Designing a minibinder against a gambiae retrotransposon gag domain

The chemical problem at this site is that greasy and charged groups sit side by side. The target, a retrotransposon gag domain-containing protein from the gambiae species complex, presents a mostly helical surface where aromatic and aliphatic side chains mingle with arginines, asparagines and an aspartate. A binder has to cover the nonpolar patches while giving partners to any polar groups it takes out of water. All structures and binding effects described here are computed predictions, and none is an experimental measurement.

Target sequence: MMSSGTLCELLRKQYSPQVAVFRERTVFYNARQEPGESVTVWYGRLKKLSVDCRFGENLEAILLDKFVTGLRSGMIMDRLCEENEGLTLELALELAVNKECALKSEVAGAGAGLC

Starting binder sequence: SSSSESEDEENKELIKLLKESIKEFNKYIKALRKQIFETKSEIARQDMQNTISGYLSYIERYEKAIKLLQ

Here is the predicted structure of the unmutated complex.
Amino acid sequence: MMSSGTLCELLRKQYSPQVAVFRERTVFYNARQEPGESVTVWYGRLKKLSVDCRFGENLEAILLDKFVTGLRSGMIMDRLCEENEGLTLELALELAVNKECALKSEVAGAGAGLC
Amino acid sequence: SSSSESEDEENKELIKLLKESIKEFNKYIKALRKQIFETKSEIARQDMQNTISGYLSYIERYEKAIKLLQ
């Protein structure tokens, strides 16, 4: 039977890299769009947070889900939530940018328009 | 004042670190469970569940290690 110190050292070493992946995923999933953060900057921050998450082939699906669910409550999120399960990451980004641009034009007093 | 006394202090410090990790993992599990309700993607939901299961596995292993060190 290994000593207590040797057993705990082996457990610590054996599981530290895997725990780091779980912690990176937790940081990724806890992220939310910040006040004043554009949808483009939000997406870029999500990509950066995903680097060490080891999502593999699931990366695009997970990015899409988090991009939408982490948006601030409002008209941009509502626009994306109208889409069906066929929504792609590319389309979600396009719709979000266009909606954000349209909303900024309304605030600036310009007529409503798609950017 | 020997290697036995030094090993006891090393064990106490390791127990402290393991307990802190368990507390941290439980906090993260709670946050992930809340986010699962927001998730529409089955792939993302499954990944969050796998991450929770990973934390639970580490908690169990750390609790066993604490028992051995005590």

The binder has 70 residues and meets the target with two helices and the loop between them. On helix 1, E24 and E38 form salt bridges with target R23 and R32, F25 and Y28 rest on target V19 and T26, and L32 and Q35 lie against target Y29. Loop residue S41 meets target D65. On helix 2, D47 pairs with target R25, while T51, Y55 and Y58 gather around target F22.

Each design below is made from the best one so far, called the working design, and is compared with it. Replacements always refer to the binder, and target residues are labelled as such.

1. F25Y+D47E+T51W is predicted to weaken binding greatly, so the starting sequence remains the working design. Originally, F25 on helix 1 touches target V19 and T51 on helix 2 touches target F22. Nearby, D47 forms a salt bridge with target R25, hydrogen-bonds to target Y29 and fits against target F55 and I62. The variant cannot be placed reliably, so its contacts are unknown. All three replacements add bulk, which makes crowding plausible, but none can be blamed individually.

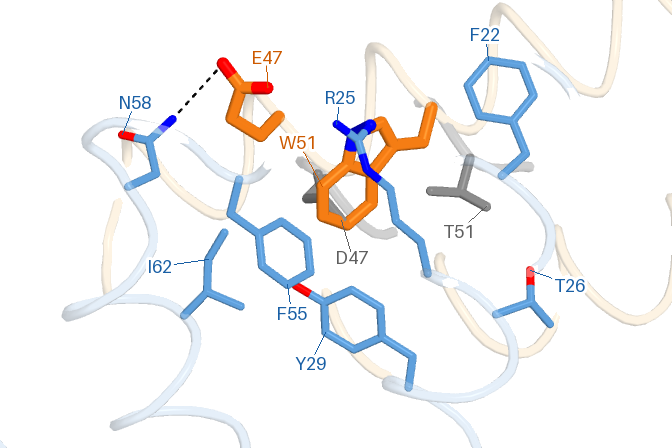
D47E and T51W near target F22, R25, Y29 and I62, with old side chains in gray, new ones in orange and target residues in blue. These views use one predicted model apiece and draw its polar contacts as dashes; the text follows the consensus of the predictions, so the two can differ.

2. With E38Y+D47I, predicted binding is reduced, and the pair is dropped. Tyrosine at the end of helix 1 gives up the salt bridge to target R32 and finds no stable partner. Isoleucine at 47 still fits against target R25, F55 and I62, but cannot supply the charge pairing or the hydrogen bond to target Y29. Other contacts shift both ways: T51 gains a hydrogen bond to target R25, for example, while F25 leaves target V19. The lost salt bridges are the likeliest cost.

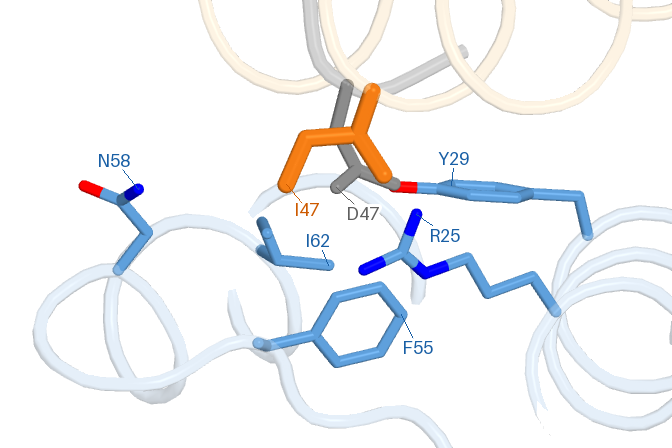
D47I among target R25, Y29, F55 and I62.

3. L32N+L68I underperforms badly in silico and is not kept. L32, on helix 1, normally lies against the ring of target Y29, whereas L68, late in helix 2, has no lasting contact. No trustworthy complex emerges for the variant. Putting a polar amide where leucine covers an aromatic ring is the more obvious suspect, although a β-branched isoleucine could also unsettle helix 2.

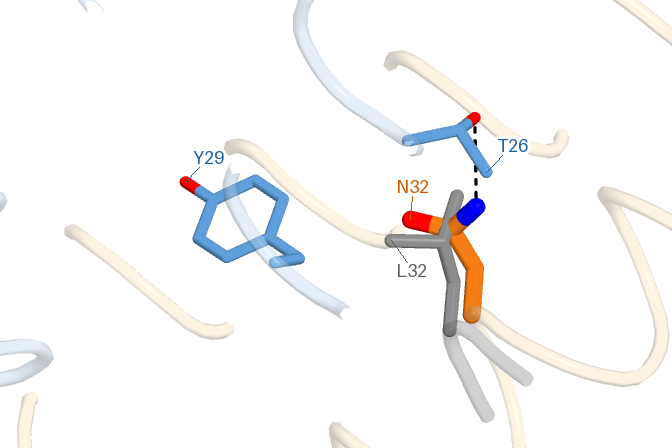
L32N beside target T26 and Y29.

4. K12R+Q35N is predicted to strengthen binding greatly and becomes the working design. Both positions are on helix 1, but 12 has no steady partner as either lysine or arginine. Where Q35 simply leans on target Y29, N35 keeps that contact and hydrogen-bonds to the target's Y29 backbone, N30 and R32. Loop residue T39 also gains a hydrogen bond to target D65. Being one methylene shorter seems to put the amide at a better distance for bonding, though a contribution from K12R cannot be excluded.

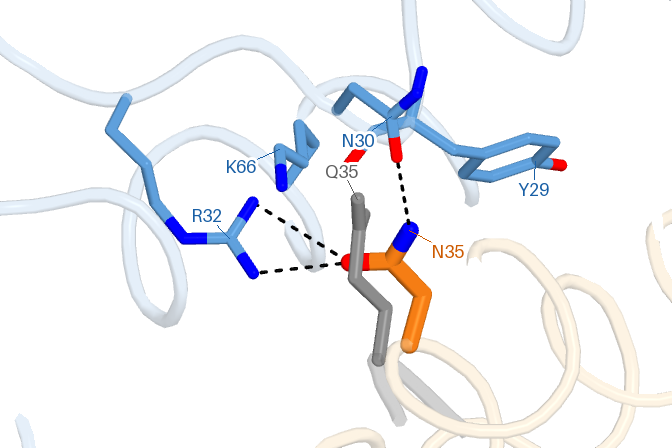
Q35N with target Y29, N30, R32 and K66.

5. Predicted binding is improved by Y55F+Y58F, and both helix 2 replacements are carried forward. Binder position 55 loses hydrogen bonds to target T26 and the backbone of target F22 and R23, but its ring stays on target F22. Position 58 loses a hydrogen bond to target S16 and now touches target Q18 as well as V19 and F22. Elsewhere, Y28 reaches target R23, L32 reaches target T26, and T51 hydrogen-bonds to target R25. A buried hydroxyl has to repay the cost of leaving water, and these may not have done so.

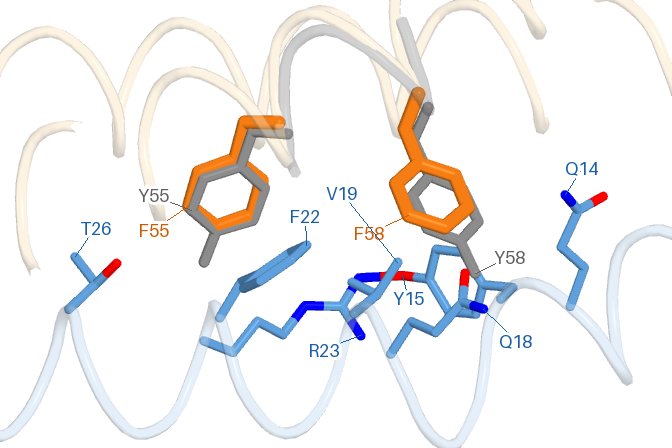
Y55F and Y58F facing target Q18, V19, F22, R23 and T26.

6. S41H+F58Y is predicted to be harmful, leaving the working design as it is. Histidine in the loop rests on target D65 much as serine does. Tyrosine at 58 keeps target V19 and F22 but loses target Q18, and the recently gained contacts of Y28 with target R23 and the hydrogen bond of T51 to target R25 disappear. This partial reversal of design 5 suggests a preference for phenylalanine at 58, although histidine may share the blame.

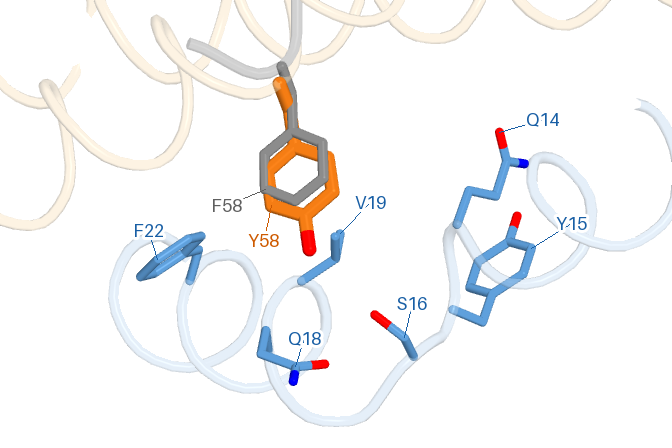
F58Y near target S16, Q18, V19 and F22.

7. E24Q+F58S underperforms the working design in silico and is set aside. Neutral glutamine on helix 1 no longer holds target R23, the salt-bridge partner of E24. Serine at 58 only grazes target V19, where phenylalanine spans target Q18, V19 and F22. A charge pair and a patch of nonpolar cover vanish together, and either loss could explain the result.

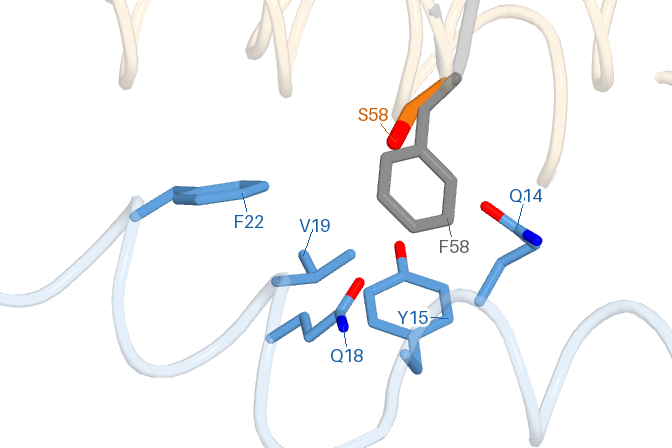
F58S opposite target Q18, V19 and F22.

8. For E24W+F55A, predicted binding is sharply reduced, and neither replacement is kept. Tryptophan lies against target R23, trading a salt bridge for packing. Alanine at binder position 55 hardly reaches target F22, and D47 loses its packing against target Y29. Since design 5 does well without the hydroxyl at 55, the ring is probably the useful part there, though its removal is not separated from the loss of charge at 24.

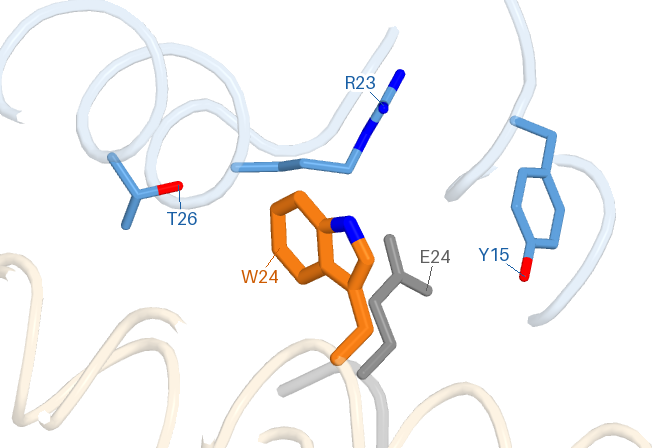
E24W with target Y15, R23 and T26.

9. T39I+S41A leaves predicted binding essentially unchanged, so the working design stands. In the loop, isoleucine gives up the hydrogen bond from T39 to target D65 and only brushes target Y29, D65, K66 and T69. However, A41 stays against target D65, and the backbones of A41 and K40 now hydrogen-bond to it. Some contacts elsewhere fade, including the packing of N35 on target Y29. The main chain may be making up for what the side chains lose.

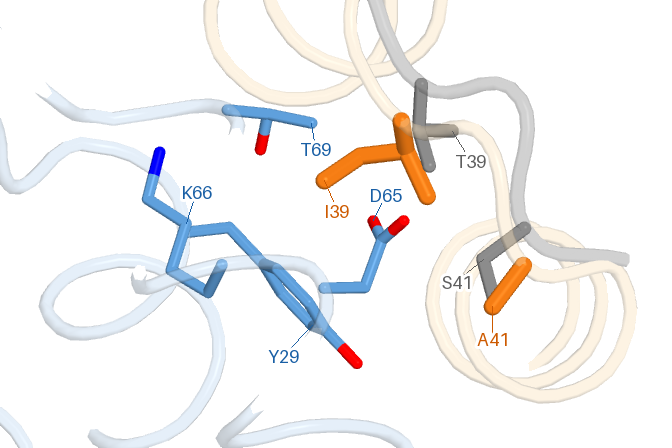
T39I and S41A beside target Y29, D65, K66 and T69.

10. N11A+D47K is predicted to be very harmful and is discarded. N11, early in helix 1, only skims target S4, whereas D47 is closely engaged with target R25, Y29, F55 and I62. The variant has no dependable binding geometry. A reasonable inference is that lysine, longer and oppositely charged, is repelled by the arginine that aspartate attracts.

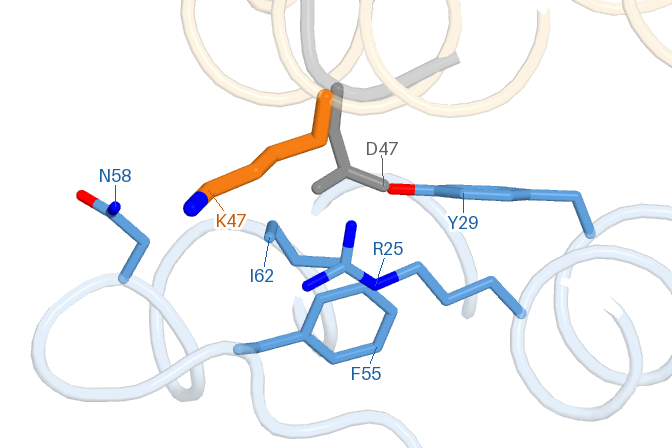
D47K amid target R25, Y29, F55 and I62.

11. Y28S+T51W is predicted to weaken binding severely, and the working design is retained. Y28 on helix 1 covers target R23 and T26, while T51 fits against target F22 and R25 and hydrogen-bonds to the latter. The new complex is too uncertain to read. Tryptophan at 51 also appears in design 1, with a similar outcome, hinting that the space is too small for it, but removing the ring at 28 could be costly too.

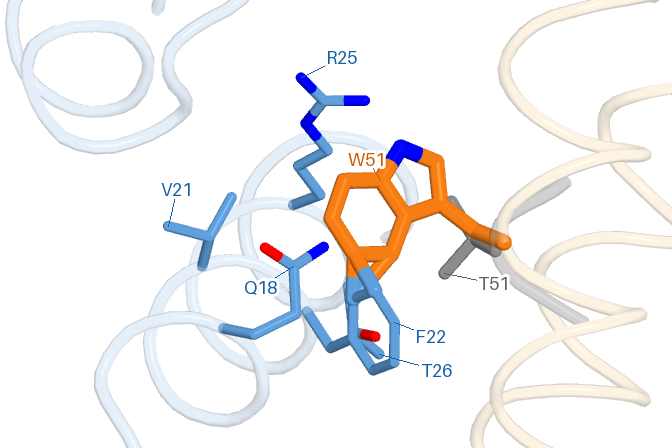
T51W near target V21, F22, R25 and T26.

12. A31S+T39S+K40F outperforms the working design in silico and takes its place. On helix 1, S31 turns alanine's faint contact with target N30 into a hydrogen bond. In the loop, S39 preserves the hydrogen bond to target D65. Where K40 scarcely meets that aspartate, F40 lies across target L64, D65, V68 and T69, and the backbones of F40 and S41 both bond to target D65. In exchange, Y28 leaves target R23, L32 leaves target T26, and T51 loses its hydrogen bond to target R25. The new nonpolar cover is an appealing explanation, but the credit belongs to the set.

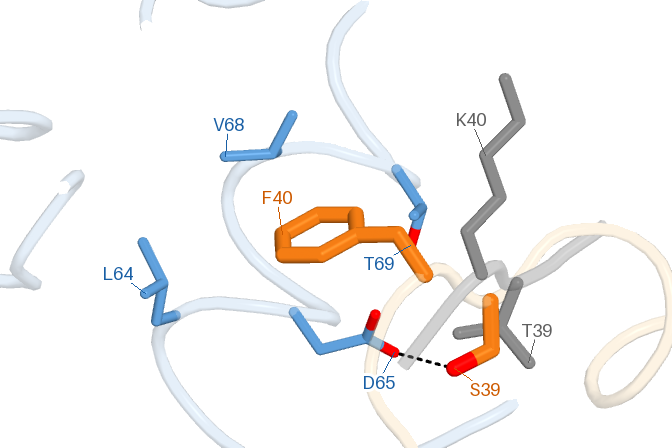
K40F and T39S against target L64, D65, V68 and T69.

13. Predicted binding is greatly reduced with N11D+F40T+F55N, which is not carried forward. In the working design, N11 hydrogen-bonds to target S4, F40 covers the patch around target L64 and V68, and binder F55 rests on target F22. The variant does not settle into a credible complex. Stripping aromatic rings from separate parts of the interface probably matters most, though the added charge at 11 is not tested alone.

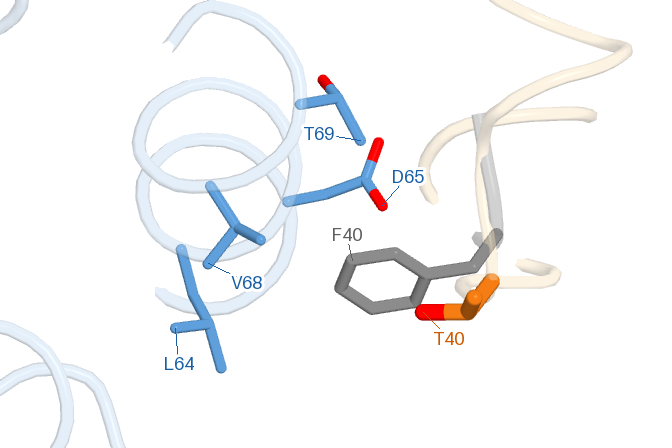
F40T next to target L64, D65, V68 and T69.

14. E10Q+R61M is predicted to be harmless but offers no clear gain, and is not adopted. Position 10, early in helix 1, loses a marginal contact with target S4. On helix 2, R61 lies against target L11, whereas methionine meets target L10 and K13, and binder Y62 also picks up target L10. This looks like an even exchange of packing at the edge of the site.

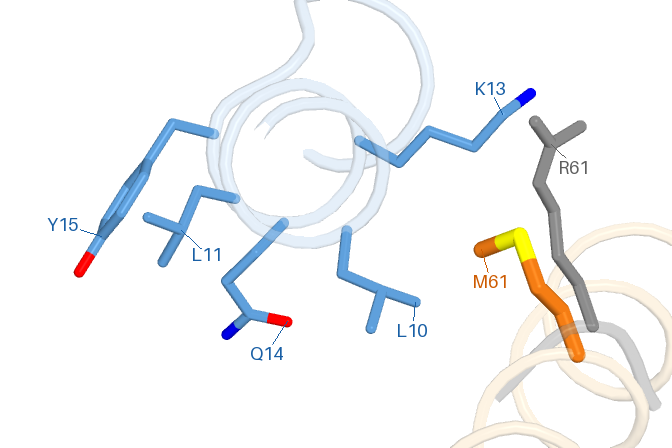
R61M with target L10, L11, K13 and Q14.

15. With N11I+L17Y, predicted binding is about the same, and the working design stays. Isoleucine replaces the hydrogen bond to target S4 with simple packing. Further along helix 1, tyrosine just reaches target R23 from a position where leucine has no regular partner, and T51 regains its hydrogen bond to target R25. The polar contact at 11 therefore appears dispensable, at least in this combination.

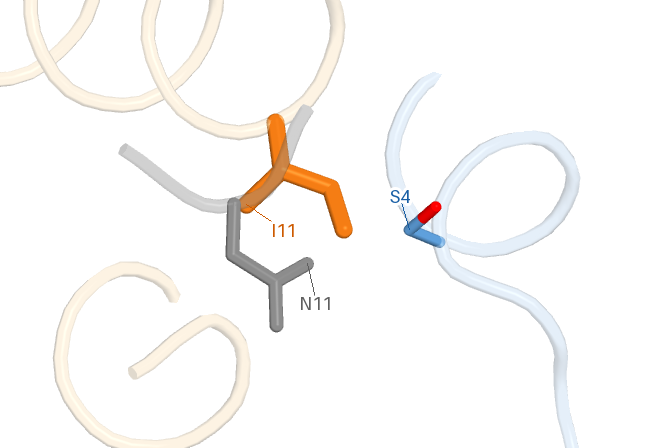
N11I beside target S4.

16. L14M+L17K+R61L performs on a par with the working design in silico and is not taken up. Methionine at 14 on helix 1 touches target C8 as leucine does, position 17 stays out of steady contact, and leucine at 61 takes over arginine's place against target L11. The arginine there may be contributing mainly its hydrocarbon stem, which leucine can imitate.

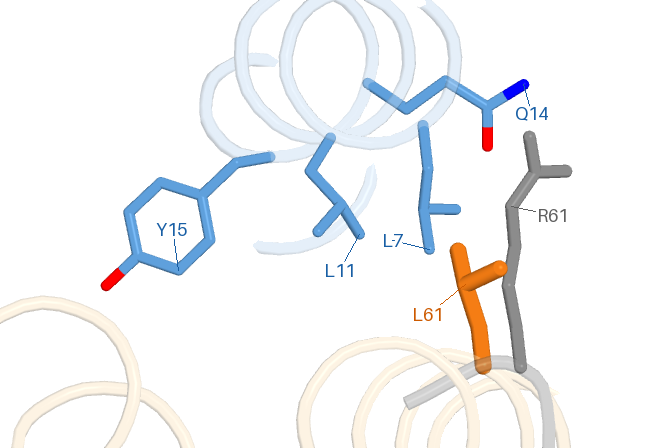
R61L near target L7, L11, Q14 and Y15.

17. F25D+D47K+F55V is predicted to be strongly harmful and is rejected. No reliable arrangement is found, so only the old contacts offer clues. Aspartate puts a charge where F25 covers target V19, lysine reverses the charge facing target R25, and valine removes the binder ring that meets target F22. Any of these could hurt, and the outcome agrees with design 10, which also contains D47K.

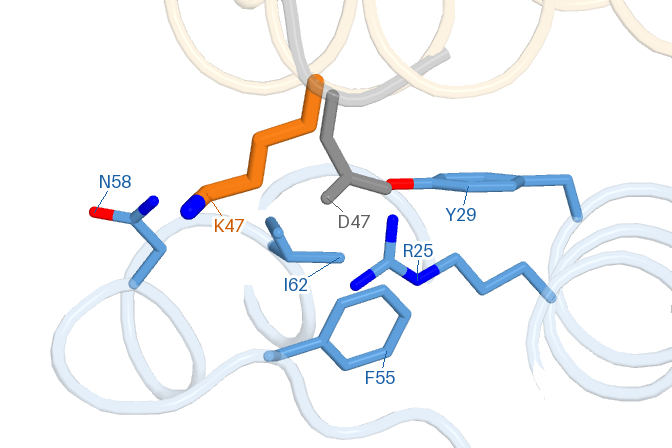
D47K, laid onto the working design's pose, with target R25, Y29, F55 and I62.

The best design overall is design 12, which carries K12R+A31S+Q35N+T39S+K40F+Y55F+Y58F relative to the start. Its predicted binding is greatly improved over the starting sequence, and its interface is modelled with confidence.

Final binder sequence: SSSSESEDEENRELIKLLKESIKEFNKYIKSLRKNIFESFSEIARQDMQNTISGFLSFIERYEKAIKLLQ

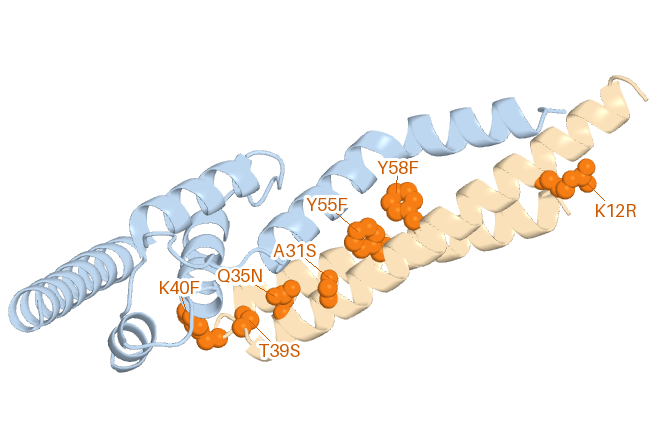
The whole final complex, with the target in pale blue, the binder in pale orange and side chains that differ from the start as orange spheres.

So what does this target want? Every design changes several residues, so the preferences at single positions are inferences. At the centre, the predictions favor a short acidic side chain at binder position 47, paired with target R25 and Y29, and a compact residue such as threonine at 51. Around target V19 and F22 they favor phenylalanines at binder positions 25, 55 and 58. Alongside these, Y28 and L32 cover target T26 and Y29, and glutamates at 24 and 38 pair with target R23 and R32.

Near the turn between the helices, the predictions favor short polar side chains: serine at 31 and asparagine at 35 for target N30 and its neighbours. The loop does best with an aromatic ring at 40 over target L64 and V68, and with its backbone available to target D65. Binder positions 10, 11, 14, 17 and 61 appear more forgiving, accepting some replacements with little predicted effect.

The changes to avoid are those found in designs with weaker predicted binding: lysine, isoleucine or even glutamate at 47, tryptophan at 51, loss of the acids facing the target's arginines, and small or polar residues in place of the side chains that cover its nonpolar patches.